Nanobody variants against a putative carboxymuconolactone decarboxylase family protein

The target is a putative carboxymuconolactone decarboxylase family protein: MNSLKEILENKKINEKRLEKEAPDLYNGFMAMASHYYKEGSLSTKYKQLMSVTAAVATKCVPCMVISANNAINAGATREEVIEAAAIGIKFGGASAYTIVRNNLLNCLDEIESIH

The starting nanobody, numbered sequentially along its chain, is: QVQLVETGGGLVQPGGSLRLSCTASGFTDGIWYMRWVRQAPGKGLEWLSGILVYTGLTTYADSVKGRFTISRDNAKNTLYLQMNSLQPDDTAVYFCAADVRYYKPGRNRSEANEYWGQGTQVTVSS

Folding the sequences together gives this model.
């Protein structure tokens, strides 16, 4: 099951476990991550859409789901998320297409239903 | 053409149960979310529960969690709400709603619509 809720709950639980078990790794990654999504020359919305593209191209289903959720929360439309995903498919091929077809649409429905 | 029809409302004593039904007819493909919403006398609309059509994932408002259960019969295109442990403050008109996406030629993108039933009265009284 790859629902948004399940992915977010697993992320929340396991980030705490990783922080306890491997604090240097966790803190190093968080220090880097603190800079990615600030409003800058590119808007936060646009940066999140770029993350959807990258997640699709690298075929990371949890990454794609989290990035789509973050993009919507930053003001992206469903159509904008799908357009960003399409660019990821160009670079990721048939397997990137498959995770978009099989997982992204269900995720977007779930996100919209919370509204 | 398209229609949502709620049934199963009525008068029930506190602590009792009812099952509401909502039958969708005339819809083409495109319903992606169905939900129950109620309106108590003198109050606004309160979302109670929803179901994602393609995955079956259900969600509930805190006010009804544990007492109400949403389900859907895909073959009959019918949405249900099982209501248990009813109390007087559950008295309301209960509405079924369906959210639909259609492709609209000429725009090359989906259009969204929502449809509502007429509602069914639930009264919880001694």
């Amino acid at each position: 099951m790859n629902s948004l809720k399940e992915i977010l709950e697993n992320k929340k639980i396991n980030e705490k476990r990783l922080e306890k078990e491997a604090p240097d790794l966790y803190n190093g990654f968080m220090a880097m991550a603190s800079h990615y999504y600030k409003e800058g020359s590119l808007s936060t919305k646009y940066k999140q859409l770029m993350s959807v593209t990258a997640a699709v191209a690298t075929k990371c289903v949890p990454c794609m789901v989290i990035s789509a959720n973050n993009a919507i929360n930053a003001g992206a439309t469903r159509e904008e998320v799908i357009e960003a995903a399409a660019i990821g498919i160009k670079f990721g091929g048939a397997s990137a297409y498959t995770i978009v077809r099989n997982n992204l649409l269900n995720c977007l429905d779930e996100i919209e239903s919370i509204h | 053409q398209v229609q949502l029809v709620e049934t199963g409302g009525g008068l029930v004593q506190p602590g009792g149960s009812l099952r509401l039904s909502c039958t969708a007819s005339g819809f083409t493909d495109g319903i992606w979310y169905m939900r129950w919403v109620r309106q108590a006398p003198g109050k606004g609309l309160e979302w109670l529960s929803g179901i994602l059509v393609y995955t079956g994932l259900t969600t509930y408002a805190d006010s009804v969690k544990g007492r109400f259960t949403i389900s859907r019969d895909n073959a009959k295109n019918t949405l249900y709400l099982q209501m248990n442990s009813l109390q007087p403050d559950d008295t309301a008109v209960y509405f079924c709603a369906a959210d639909v996406r259609y492709y609209k030629p000429g725009r090359n993108r989906s259009e969204a619509n929502e449809y509502w039933g007429q509602g069914t009265q639930v009264t919880v009284s001694s």

All structures and binding outcomes here are computed predictions, not laboratory measurements.

What happens with L52->I/S110->N, in the binder's CDR2 and CDR3 loops?

Prediction: The design scores far below its parent, the starting nanobody. In the parent, L52 rests against the target's D109 and E110, while S110 only grazes the target's E79. The edited binder cannot be placed reliably, and this pair does not separate the effect of isoleucine's branching from that of the larger asparagine.

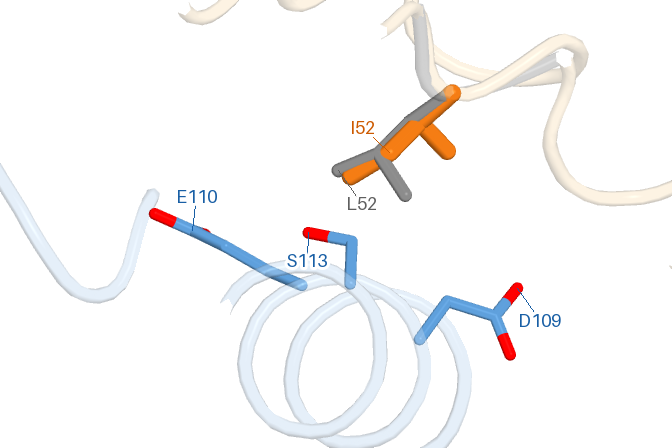
L52->I is overlaid on the parent's pose, with the old side chain gray, the new one orange and target residues D109, E110 and S113 blue. These views use one predicted model apiece and draw its polar contacts as dashes; the text goes by what most predictions agree on, which may be fewer bonds.

How does L52->S fare on its own?

Prediction: The effect is strongly negative. Leucine's contacts with the target's D109 and E110 give way to an uncertain binding position. Although those helix residues are acidic, their carbon atoms offer a surface for packing, which a short, polar serine probably cannot cover.

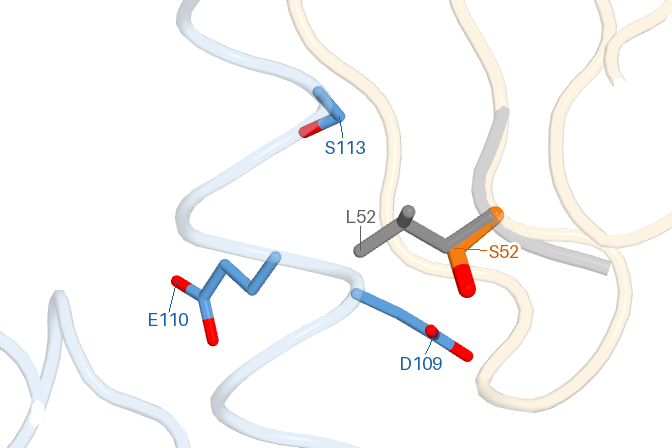
L52->S is laid onto the parent's pose beside target residues D109, E110 and S113.

What about L52->V/R101->S, which shortens side chains in CDR2 and CDR3?

Prediction: The pair is expected to be highly deleterious. The parent's R101 forms salt bridges with the target's D109 and E112 and lies against its R78, despite their shared positive charge. Serine has neither that charge nor that reach, and valine offers less packing surface than leucine. No dependable complex emerges, and either edit could be responsible.

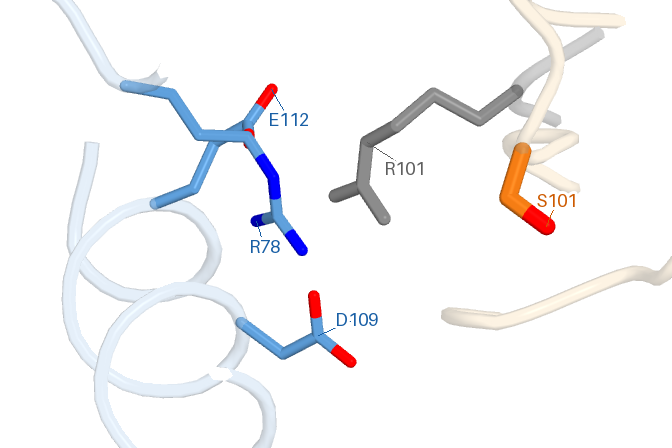
R101->S is superimposed on the parent's pose near target residues R78, D109 and E112.

What does exchanging aromatic rings in CDR1, W32->Y, do?

Prediction: This design scores below the parent. The binder's W32 spreads across D109, E112 and S113 on the target helix, whereas the tyrosine version has no clear docking position. Tryptophan's fused rings plausibly cover this patch better than a single ring can.

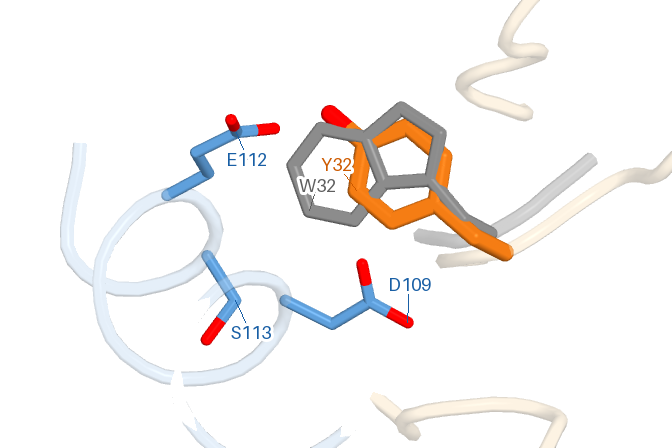
W32->Y is shown with target residues D109, E112 and S113.

How do two larger side chains, T55->L/S110->R, compare?

Prediction: Their combined effect is large and negative. In the parent, CDR2's T55 sits against the target's N106, and S110 just reaches the target's E79. An arginine near a glutamate sounds attractive, but the modelled complex is too uncertain to show such a pairing. Crowding at either position is a possible cause.

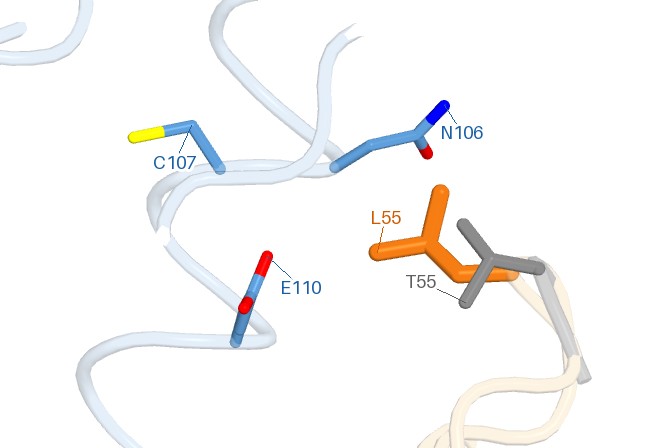
T55->L is overlaid on the parent's pose with target residues N106, C107 and E110.

What does S110->N do by itself?

Prediction: It scores far below the parent. The binder's serine makes only a glancing contact with the target's E79, yet with asparagine the nanobody finds no convincing placement. So light a contact does not explain so large a drop. This edit could account for the result of L52->I/S110->N, leaving isoleucine's own effect unknown.

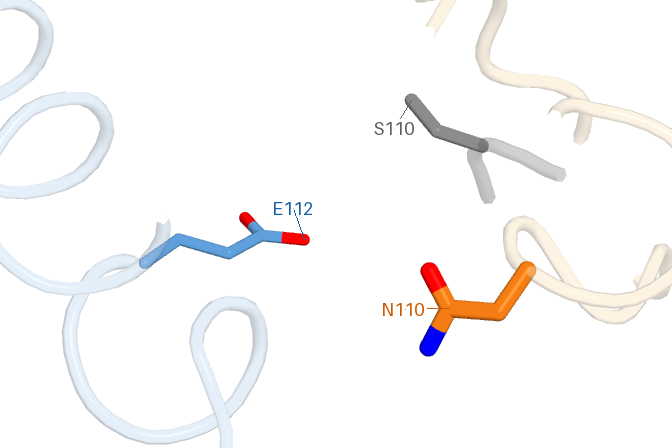
S110->N is laid onto the parent's pose, with target residue E112 drawn.

What follows from replacing two tyrosines with Y33->P/Y54->S?

Prediction: The edits are predicted to be strongly deleterious. The parent's Y33, in CDR1, leans on the target's S113, while Y54, in CDR2, brushes the target's N106 and D109. The variant's contacts cannot be read with confidence. Losing either ring may matter, as may proline's restriction of the loop backbone.

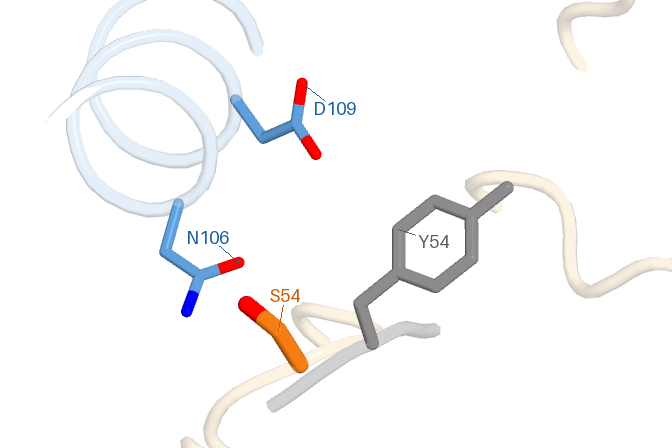
Y54->S is superimposed on the parent's pose beside target residues N106 and D109.

How does Y33->F/S110->T turn out?

Prediction: It lands far below the parent, which is still the starting nanobody. Phenylalanine drops the hydroxyl from the ring that meets the target's S113, and threonine adds a methyl group near the target's E79. These small changes leave the binding position unresolved, and neither can be singled out as the cause.

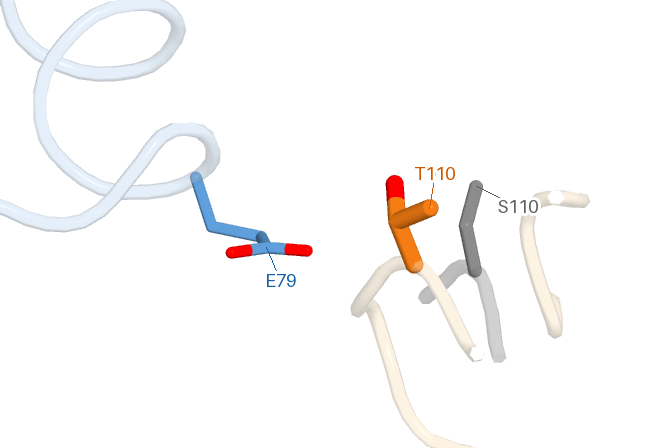
S110->T is overlaid on the parent's pose next to target residue E79.

What does a charge reversal in CDR3, D99->R, bring?

Prediction: The edit is predicted to be beneficial, and this design becomes the parent. The binder's D99 has no consistent partner on the target, but the longer arginine hydrogen bonds to the backbone of the target's E112. Replacing a negative charge with a positive one beside an acidic helix may also help, although the modelled contact is not a salt bridge.

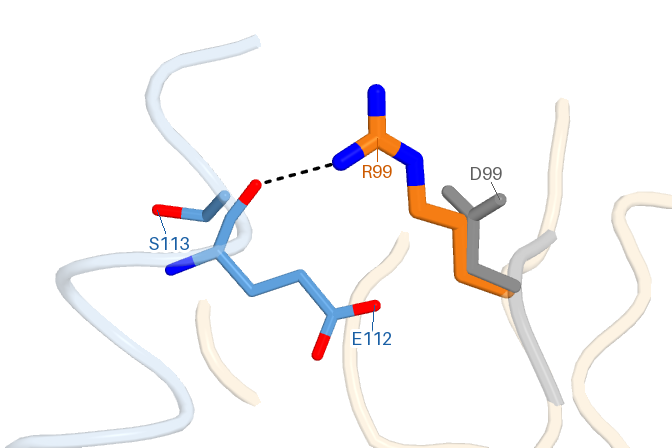
D99->R is shown with target residues E112 and S113.

With R99 in place, what is the effect of T55->S?

Prediction: It is positive, and S55 is carried forward. Serine lacks threonine's methyl group but still rests against the target's N106. Elsewhere, the binder's L57 gains contact with the target's loop residue S3, and its framework residue K65 comes near the target's K5, a potentially repulsive pairing. The smaller side chain may let CDR2 settle more snugly, outweighing that cost.

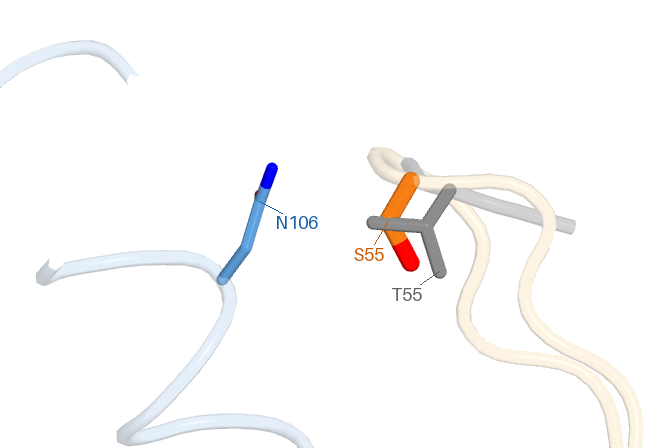
T55->S is shown beside target residue N106.

How does L52->V fare as a single edit?

Prediction: The design scores far below the parent. Valine still touches the target's D109 but loses leucine's contact with E110, and the binder's L57 comes away from the target's S3. Together with the serine result, this suggests that position 52 needs enough length to span both acidic residues, and that being hydrophobic is not sufficient.

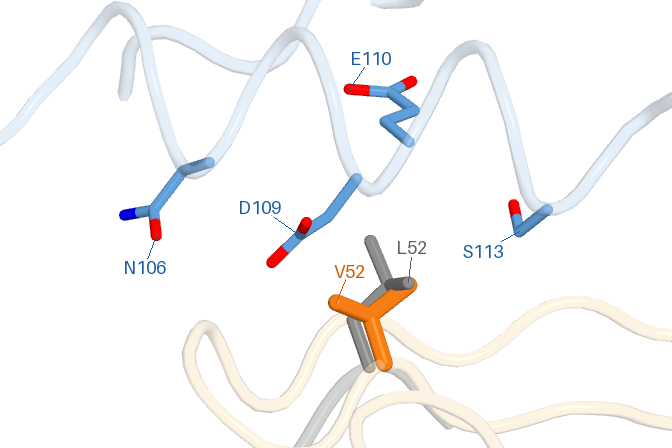
L52->V is shown among target residues N106, D109, E110 and S113.

What comes of K104->G/N113->I, both in CDR3?

Prediction: This design scores above the parent and takes its place. Neither binder position holds a steady contact with the target before or after, and the binder's R109 stops resting on the target's E79, so the contacts do not explain the gain. Flexible glycine or hydrophobic isoleucine might alter the shape of the loop, but the credit belongs to the pair.

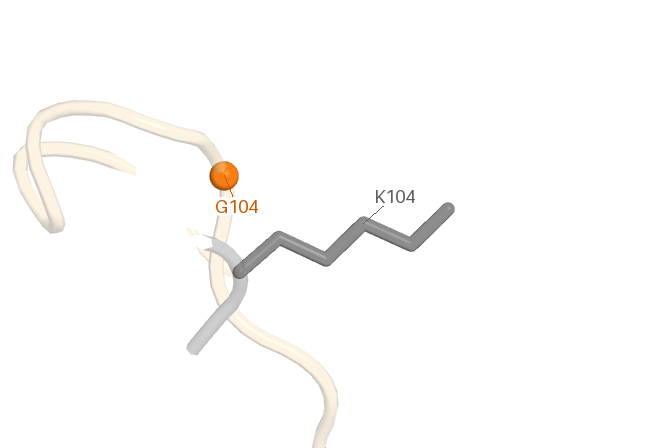
K104->G is shown with the old binder laid onto the new pose and no target residue close enough to draw.

Where does Y54->L/R101->S leave the design?

Prediction: The combination is expected to be very deleterious. Leucine replaces a ring that skims the target's N106 and D109, while serine removes the charge that pairs with its D109 and E112. The new binder has no trustworthy placement. Lost salt bridges are the more obvious explanation, though a contribution from Y54->L cannot be excluded.

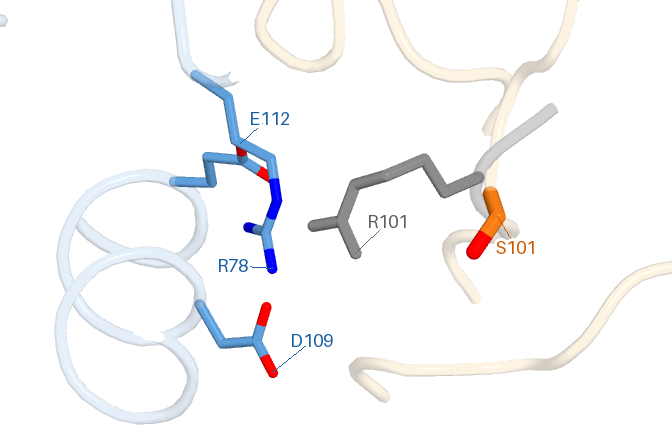
R101->S is shown with target residues R78, D109 and E112.

And what about L52->Y/R101->K?

Prediction: The effect is sharply negative. Tyrosine puts a bulky ring where the binder's leucine fits against the target's D109 and E110. Lysine keeps a positive charge but lacks the broad, flat end with which arginine engages the target's D109 and E112. Either change could disturb the fit, and the complex is too poorly defined to tell which.

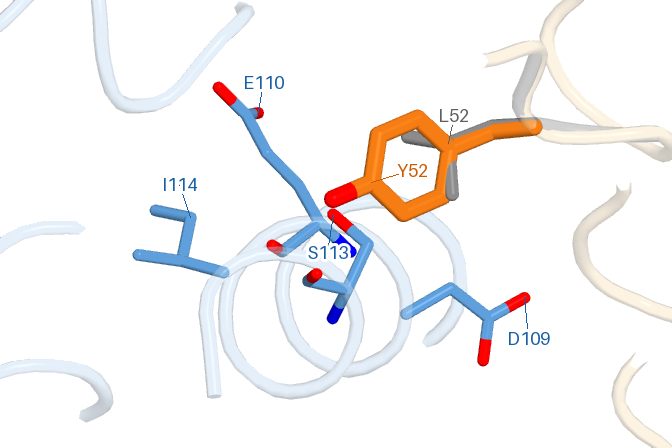
L52->Y is overlaid on the parent's pose near target residues D109, E110, S113 and I114.

What does S55->L do in CDR2?

Prediction: It scores far below the parent. Leucine keeps serine's contact with the target's N106 and also reaches its M1 and S3. However, the binder's L57 loses its own contact with S3, and its K65 is no longer close to the target's K5. The bulkier residue seems to shift this edge of the interface, which fits serine scoring above both threonine and leucine. Touching more of the target does not guarantee a better fit.

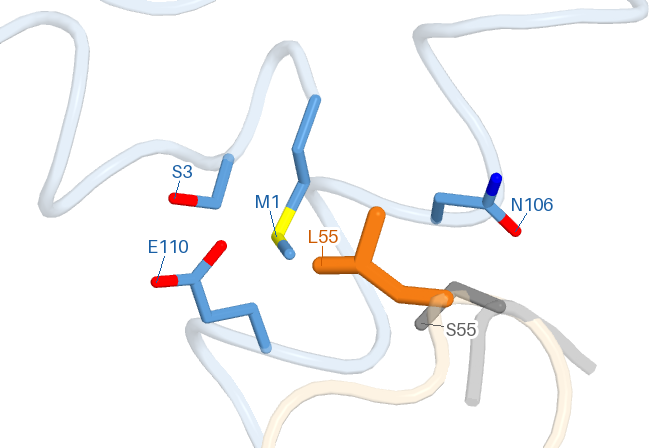
S55->L is shown with target residues M1, S3, N106 and E110.

How does R101->W compare with the parent?

Prediction: This single edit is predicted to be strongly deleterious. Tryptophan lies against the target's R78 and E112 and hydrogen bonds to its D109, while the binder's R109 regains contact with the target's E79. The like-charge pairing with R78 disappears, but so do the salt bridges. Those bridges appear to be worth more than the contacts that replace them.

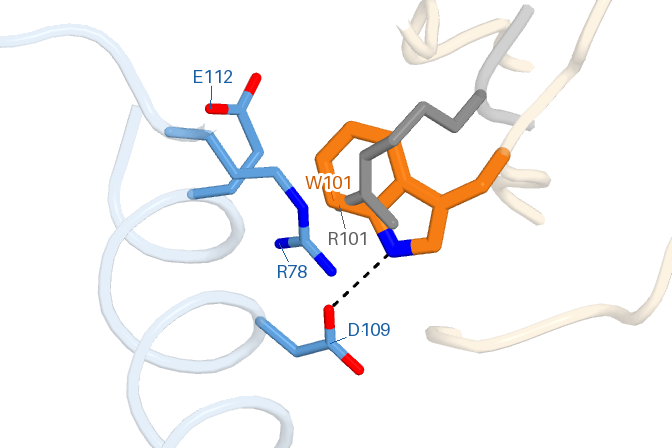
R101->W is shown beside target residues R78, D109 and E112.

What happens with W32->Q in CDR1?

Prediction: The design falls far below the parent. Glutamine offers a hydrogen bond to the target's D109 in place of tryptophan's broad contact with D109, E112 and S113. The binder's R99 also loses a hydrogen bond to the backbone of the target's S113, and R101 loses its salt bridge to D109. As with tyrosine, reduced coverage is a likely cause, and the large ring may also help position the two arginines.

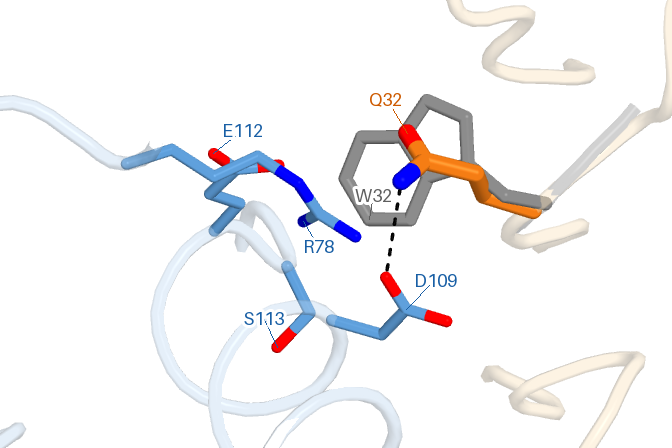
W32->Q is shown with target residues R78, D109, E112 and S113.

The best design overall carries T55->S/D99->R/K104->G/N113->I. It scores far above the starting nanobody, and its interface is predicted with moderate confidence.

Its sequence is: QVQLVETGGGLVQPGGSLRLSCTASGFTDGIWYMRWVRQAPGKGLEWLSGILVYSGLTTYADSVKGRFTISRDNAKNTLYLQMNSLQPDDTAVYFCAARVRYYGPGRNRSEAIEYWGQGTQVTVSS

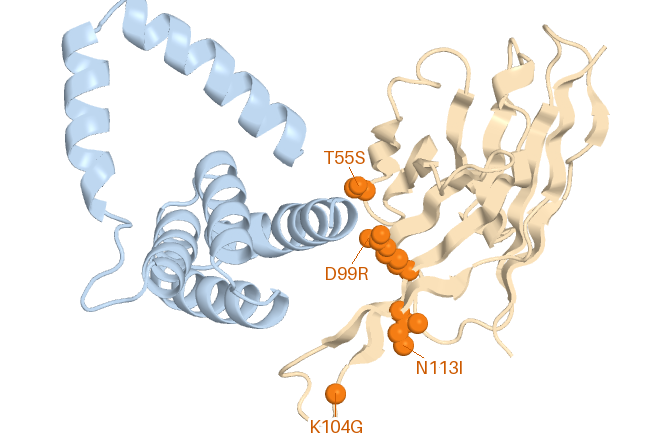
The whole final complex is shown with the target pale blue, the binder pale orange and the side chains that differ from the start as orange spheres.

For this target, the predictions favor a binder that combines close packing with positive charge along the acidic helix running through N106, D109, E110, E112 and S113. On the binder, that means a broad tryptophan at 32 with Y33 beside it, a leucine at 52 spanning the target's D109 and E110, and L57 reaching its S3 and E110. Arginine is favored at 101 for salt bridges to the target's D109 and E112, and at 99 for hydrogen bonds to the backbone of its E112 and S113.

The predictions also favor small side chains nearby: serine at 55 against the target's N106, and serine at 110, which in the final model hydrogen bonds to the target's E79 through both backbone and side chain. The binder's G104 and I113 are favored as a pair, without steady target contacts. The changes to avoid, as modelled, are adding bulk at 55 or 110, shrinking the side chains at 32 or 52, and giving up the salt bridges at 101.